# Mutating a nanobody against a bacterial acylphosphatase

The target was a bacterial acylphosphatase, a small enzyme that hydrolyses acyl phosphates. The nanobody's site lay mainly along one helix and the strand beside it.

Target sequence: MTATWQIVVHGLVQGVGFRAACVVEARRIGLAGWVRNRRDGTVEAIAHGEAEQLLALCEWMRQGPPGAQVSSCDVDRTWVAELPLKGFEQRASI

Starting nanobody (VHH): DVQLQESGGGLVQAGGSLRLSCAASGSILNMFIVGWWRQAPGKEREFVARIEDGSKIYLADSVKGRFTISIDSAENTLALQMNRLKPEDTAVYYCFALTNRFYWGQGTQVTVSS

Co-folded model of the target and the binder:
């Protein structure tokens, strides 16, 4: 059963290559979606796939790339995609 | 916030058994997903087992028939019973929980000698 989760990581997570690494990892896992920086200093991912794949992304994001220090990982499991997600990409910061 | 603490790791000979436990500061039965990951040296993290909605059990194919996952509601602990252990099961085992936040423990080492 597939789902779409919003995953938001807090901590020292911007300016450390998080988004680029997240794209690589999400594609390797086989998830669709996107990742972006937010103006509040967080990194936000929207990911769609099987629960096992989504949990794998959460696990990777709690570590992040070298240089990241993740303090928490919020997950909204009720997020609804407006359009079908294909591939995994970096989106413009907001 | 939820705090998770694993225990029960150790050294065991192949064919043996080990029982891991994860104590949680919040009600495990009310968590959407609770479970176990593992990471062997030089390998990526691997899903082991989870319980969804307090009752739906999922096991990785590599551990089916050997491992059992359960919740002890009276002790508020998540358990992983590992039987017929193989050297390939050697890893650090991590307890995890998902609510509106993803929580993880520090891990406990399991070493299976041949």

All structures here were computed, and each outcome reflects a prediction about the interface, not a measured affinity. Numbering runs sequentially along each chain and follows no antibody scheme.

The target's helix presented E52, L55, A56, C58, E59, R62 and Q63, and the strand presented S72 to V75, with W5 and R77 nearby. The nanobody's CDR3 ran along that strand, making backbone hydrogen bonds from N100 and F102 to target V75 and C73. Binder F32, I33, F96 and L98 supplied nonpolar contacts, while binder E44, R45, R50 and R101 formed salt bridges with target R28, E59, E52 and D74, respectively.

A script chose the mutations, all in the nanobody. Each mutant was made from, and compared with, the working design, meaning the best one up to that point.

## N100G + F102Y

The N100G + F102Y mutant ranked higher than the starting nanobody and became the working design. Y102 kept the phenylalanine's contacts with target C58, E59, R62 and C73 and added a hydrogen bond to E59. G100 preserved the backbone bond to target V75, which needs no side chain, and binder F32 gained a contact with target W5. A hydroxyl meeting a carboxylate is a plausible source of the gain, although the two mutations were not separated.

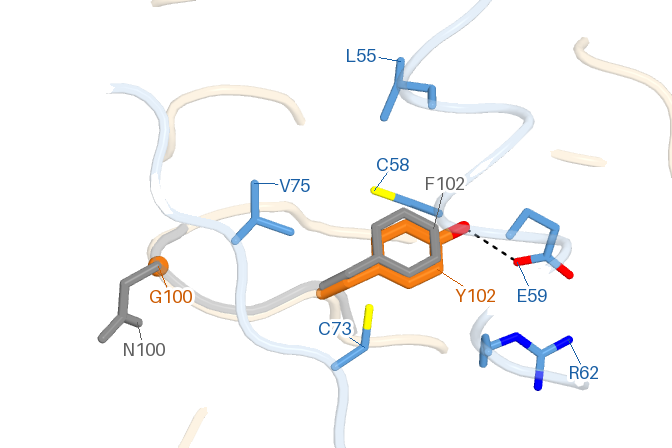
N100G + F102Y near target E59, R62, C73 and V75, with old side chains in gray, new ones in orange and target residues in blue. Here and below, any dashes link polar atoms that lie close in one sampled model; the text follows the consensus of the predictions, so the two can differ.

## F32W + L98F

With F32W + L98F, the modelled interface deteriorated sharply. In the working design, F32 of CDR1 lay against target W5 and R77, and L98 of CDR3 against W5 and V75. The mutant could not be placed reliably, so there were no new contacts to read. Enlarging two side chains around the same tryptophan may have crowded it.

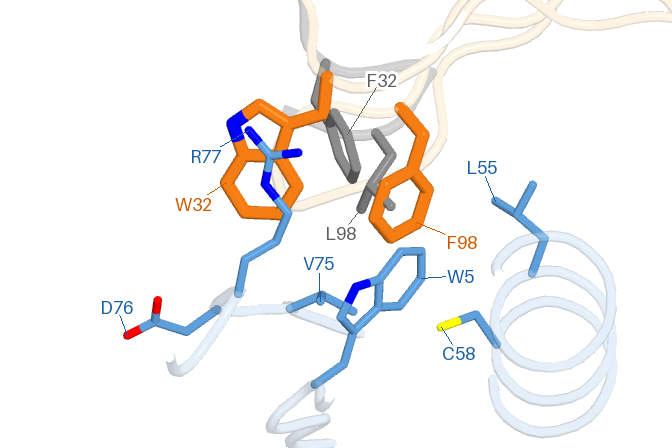
F32W + L98F beside target W5, V75 and R77.

## R50L + L98N

R50L + L98N was far less likely to bind, by the model, and gave no dependable complex. R50 in CDR2 had touched target E52 and L55, and leucine removed its positive charge from beside the glutamate. Asparagine at 98 put a polar amide where leucine had met the nonpolar W5 and V75. Either mismatch could have been responsible.

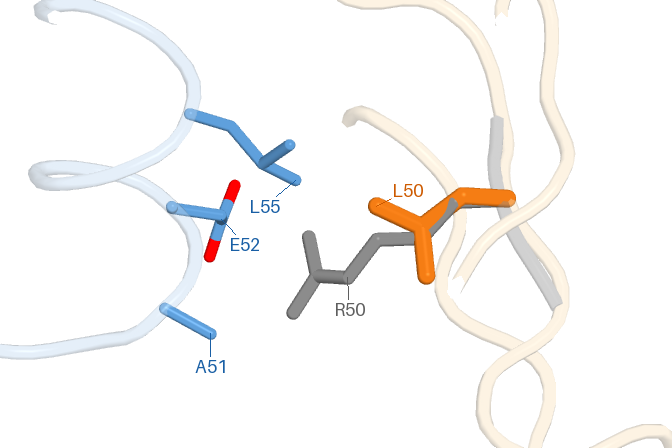
R50L laid onto the earlier design's pose, with target A51, E52 and L55.

## R50G + D53R

The CDR2 pair R50G + D53R ranked far lower, and its position on the target was uncertain. Glycine removed the whole side chain that had reached target E52 and L55. Binder D53 had only grazed target R77, but an arginine there would bring two positive charges together, which may have added to the cost.

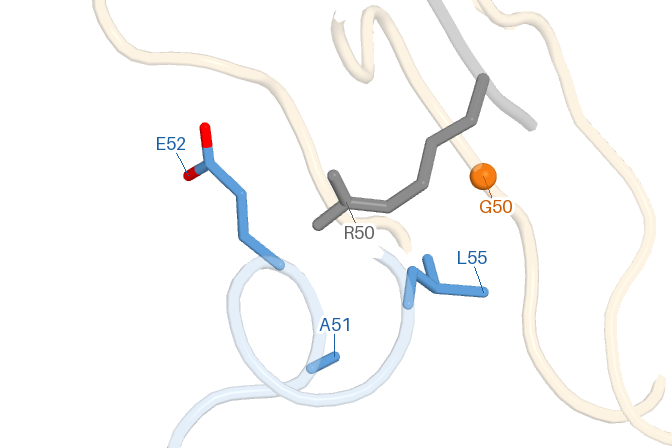
The R50G site facing target A51, E52 and L55.

## L29K + R101K

L29K + R101K was predicted to boost binding, and both mutations were carried forward. In CDR3, K101 retained the salt bridge to target D74 and now rested against that aspartate, where the arginine had leaned on S72. The shorter side chain may have suited the distance to D74 better. Position 29 in CDR1 had no consistent target contact as leucine or lysine, so the contacts could not explain any part it played.

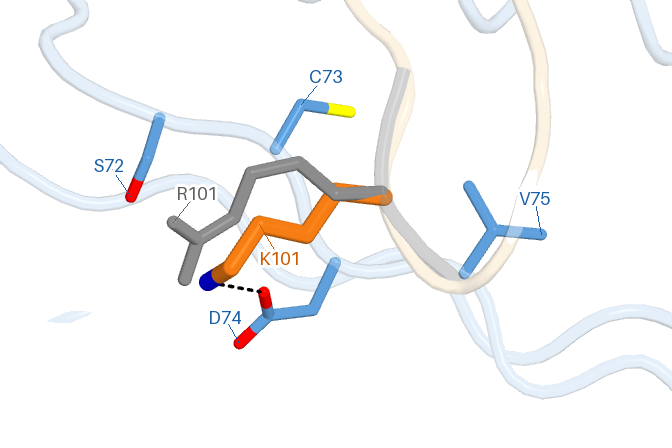
R101K alongside target S72, C73, D74 and V75.

## F32L + R50K

The F32L + R50K mutant ranked far below the new working design, with no trustworthy binding geometry. Leucine gave up the aromatic ring that had met target W5 and R77. Lysine kept the charge of R50, which at this stage touched target L55, but lacked its reach and flat guanidinium group. Preserving hydrophobicity at one position and charge at the other was apparently not enough.

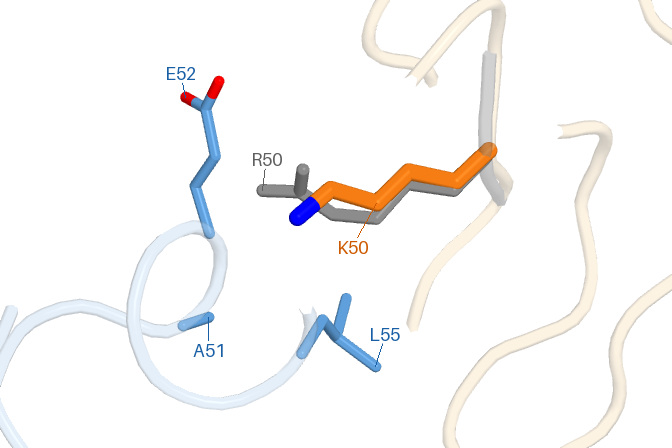
R50K superimposed on the earlier design's pose, near target A51, E52 and L55.

## L98M + Y102S

L98M + Y102S was predicted to diminish binding greatly, and no clear arrangement of the complex emerged. Serine kept a hydroxyl but lost the ring that had covered target C58, E59, R62 and C73, and it was probably too short to reproduce the hydrogen bond to E59. That looks the larger disturbance, though a longer, more flexible methionine beside target W5 and V75 may also have mattered.

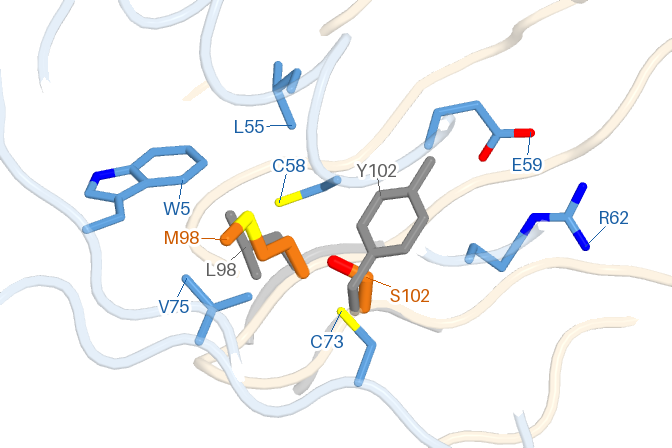
L98M + Y102S laid onto the earlier design's pose, with target W5, C58, E59, R62 and V75.

## F32Y + L98Q

The modelled interface deteriorated badly with F32Y + L98Q, leaving no reliable pose to inspect. Both original side chains had touched target W5, with F32 also reaching R77 and L98 reaching V75. Adding a hydroxyl and an amide around this largely nonpolar patch may have meant burying polar groups without good partners.

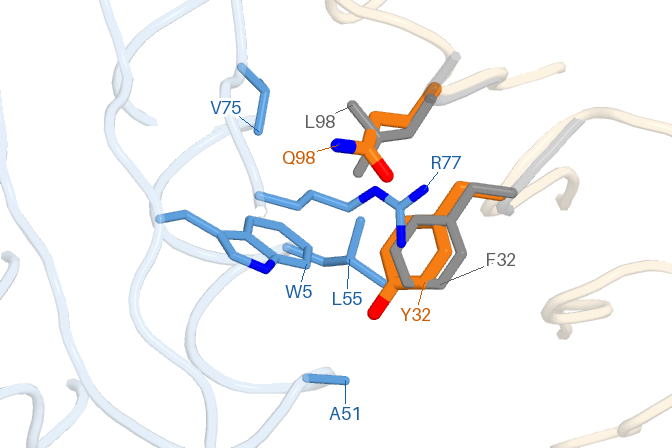
F32Y + L98Q overlaid on the earlier design's pose, around target W5, V75 and R77.

## N30K + L98V

By the model, N30K + L98V was more likely to bind, and it became the working design. V98 kept the contact with target V75 but no longer reached W5, while binder K101 gained a contact with target C73. Valine is compact and favors an extended backbone, so it may have helped CDR3 settle along the target strand. Position 30 in CDR1 made no lasting contact before or after, but a contribution from its new charge could not be excluded.

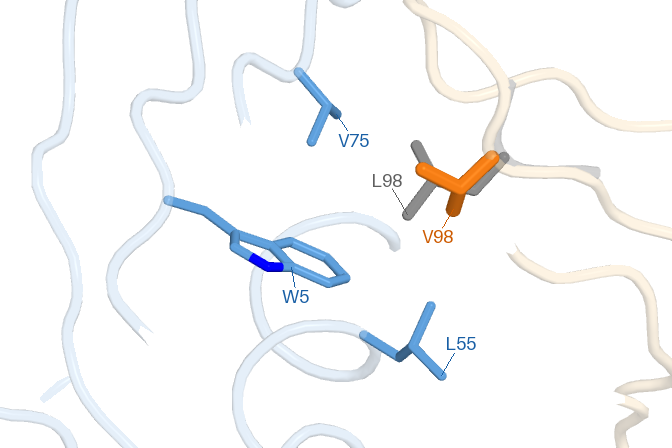
L98V with target W5, L55 and V75.

## F32Y + Y102F

F32Y + Y102F, which in effect moved a hydroxyl from one ring to another, ranked far lower. F102 kept the ring contacts and the backbone bond to target C73 but lost the hydrogen bond to E59. Y32 stayed against target W5 and R77 and added a hydrogen bond to W5, and binder D53 formed a salt bridge with R77. The new interactions did not compensate, suggesting that the E59 bond was valuable, that tyrosine fitted poorly at 32, or both.

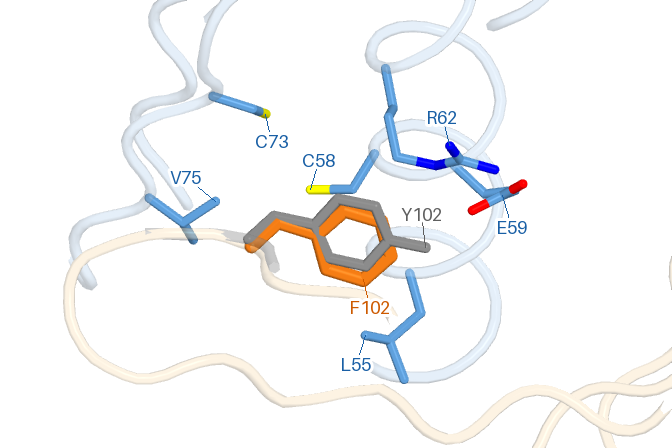
Y102F among target C58, E59, R62 and C73.

## F96Y + G100K

The CDR3 mutations F96Y + G100K were predicted to diminish binding. Y96 still touched target L55, and K100 still made the backbone bond to V75, so the contacts offered no explanation. A hydroxyl beside a leucine, or the loss of glycine's backbone freedom, might have carried a cost.

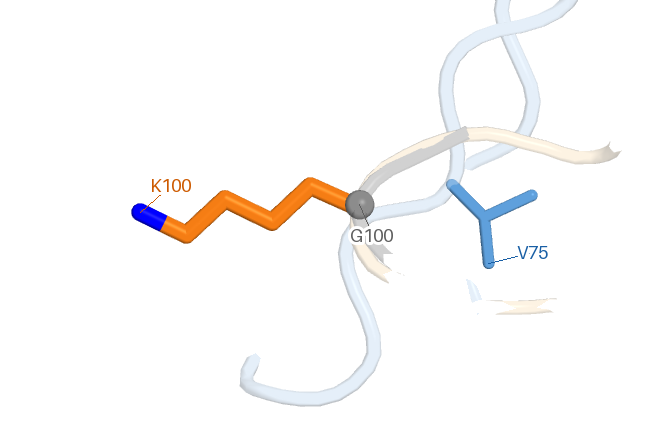
G100K next to target V75.

## F32W + Y102F

F32W + Y102F made the nanobody much less likely to bind, by the model. W32 spread beyond target W5 and R77 to V75 and D76, F102 picked up target L55, and the salt bridge from binder D53 to R77 appeared again. The hydrogen bond to target E59, however, was gone. Touching more of the target did not make a better design, though the cost could have come from either the missing hydroxyl or the bulkier ring.

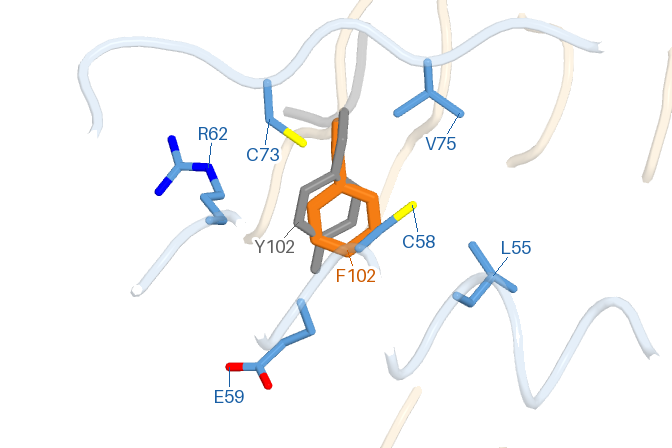
Y102F with target L55, C58, E59, R62 and C73.

## V98P + Y102F

The V98P + Y102F mutant ranked far lower and had no well-defined position on the target. V98 had sat against target V75, close to the backbone bonds made by binder residues 100 and 102. Proline restricts the backbone and lacks an amide hydrogen, so it may have distorted this stretch of CDR3. Phenylalanine also removed the hydroxyl that had bonded to target E59.

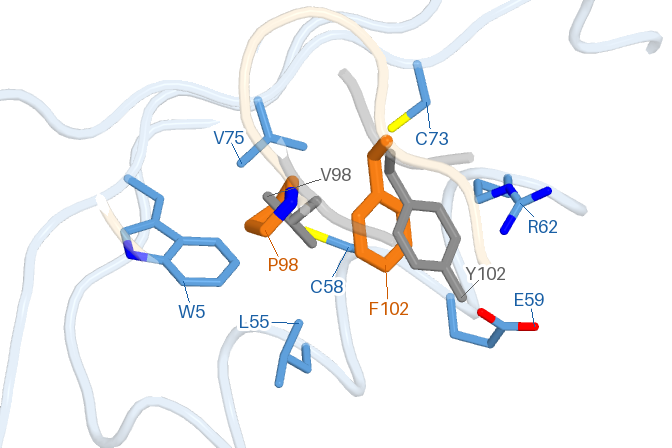
V98P + Y102F near target W5, E59, C73 and V75.

## I33M + Y102V

With I33M + Y102V, the modelled interface deteriorated severely. V102 touched only target L55 and C58, losing the tyrosine's contacts with E59, R62 and C73, including both hydrogen bonds. In CDR1, M33 kept the isoleucine's contact with target W5 but not the one with L55.

The changes extended to the framework: binder W37 and R45 no longer lay against target E59, nor W104 against R62. A new hydrogen bond from W104 to E59 and a salt bridge from binder D53 to target R77 did not make up for this. The ring at 102 may therefore have helped seat its neighbors on the helix.

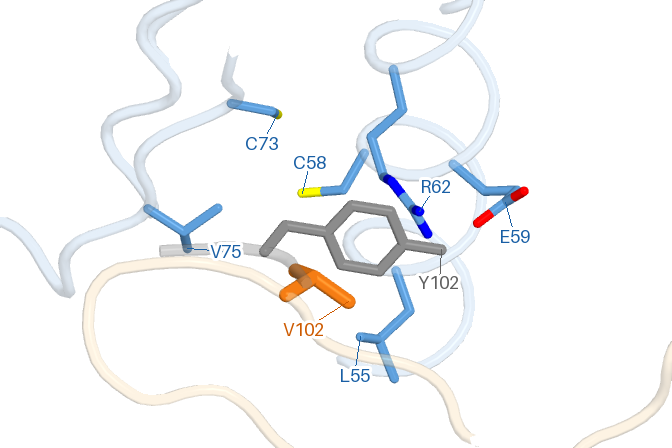
Y102V beside target L55, C58, E59, R62 and C73.

## F32M + Y102E

F32M + Y102E was predicted to diminish binding steeply, and the mutant found no convincing placement. Methionine replaced the flat ring against target W5 and R77 with a flexible chain. Glutamate at 102 might have paired with target R62, but it removed the other aromatic ring and put a negative charge near E59, a likely source of repulsion.

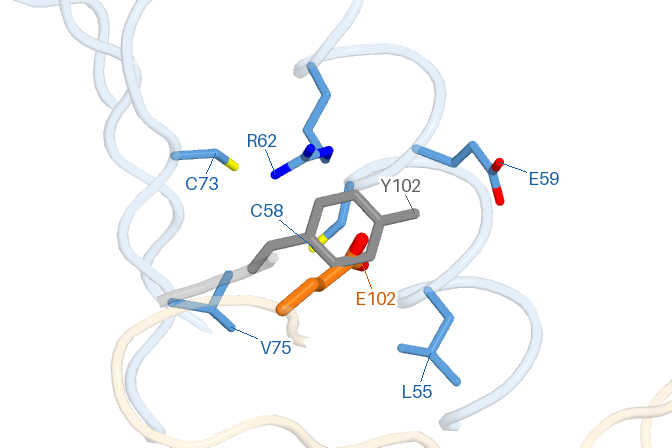
Y102E facing target C58, E59, R62 and C73.

## F32Y + K101R

The F32Y + K101R mutant ranked lower than the working design. Y32 kept the contacts with target W5 and R77, this time without a hydrogen bond, and binder D53 again paired with R77. R101 held the salt bridge to target D74 but touched S72 instead of C73. These modest shifts did not single out a cause. The drop was smaller than for F32Y + Y102F on the same background, which suggests that the hydroxyl at 102 mattered more than the choice of cation at 101.

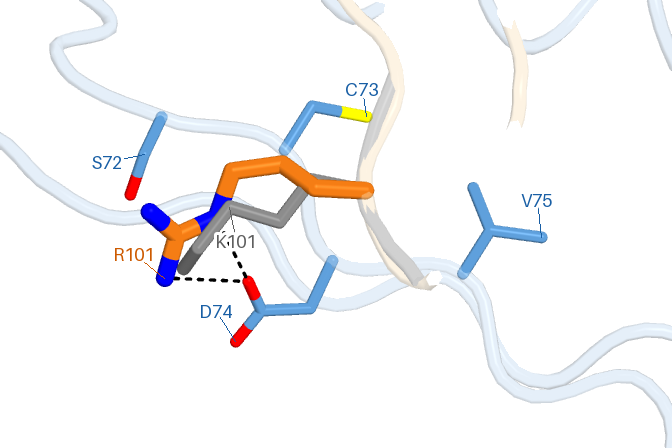
K101R along target S72, C73, D74 and V75.

## The final design

The best design overall carried L29K + N30K + L98V + N100G + R101K + F102Y. It ranked far higher than the starting nanobody, and its interface was predicted with confidence.

Final sequence: DVQLQESGGGLVQAGGSLRLSCAASGSIKKMFIVGWWRQAPGKEREFVARIEDGSKIYLADSVKGRFTISIDSAENTLALQMNRLKPEDTAVYYCFAVTGKYYWGQGTQVTVSS

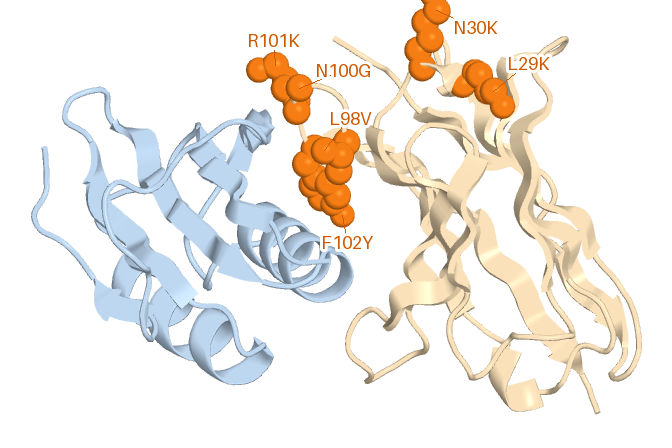
The whole final complex, with the target in pale blue, the binder in pale orange and the side chains that differ from the start as orange spheres.

## What this target wants from a binder

The predictions favored a CDR3 lying along the target strand, with backbone hydrogen bonds from binder positions 100 and 102 to V75 and C73. At 102 they favored tyrosine, whose ring spanned helix and strand while its hydroxyl reached target E59. Every mutant that replaced it ranked far lower, although each carried a second mutation. The preferred loop also had a compact hydrophobic valine at 98 against target V75, glycine at 100, and lysine at 101 opposite target D74.

Around this core, the favored design kept F32 against target W5 and R77, and the hydrophobic I33, W37 and F96 around target L55. Binder E44, R45 and R50 matched the charges of target R28, E59 and E52, and W104 lay against target R62. Lysines at 29 and 30 were accommodated without steady contacts.

The predictions argued against pairs of mutations that replaced F32 or R50, or that put a bulkier residue, a polar one or proline at 98. Because mutations always came in twos, these preferences remain inferences. Extra contacts alone were a poor guide: the salt bridge from binder D53 to target R77 appeared repeatedly, and only in mutants that ranked lower.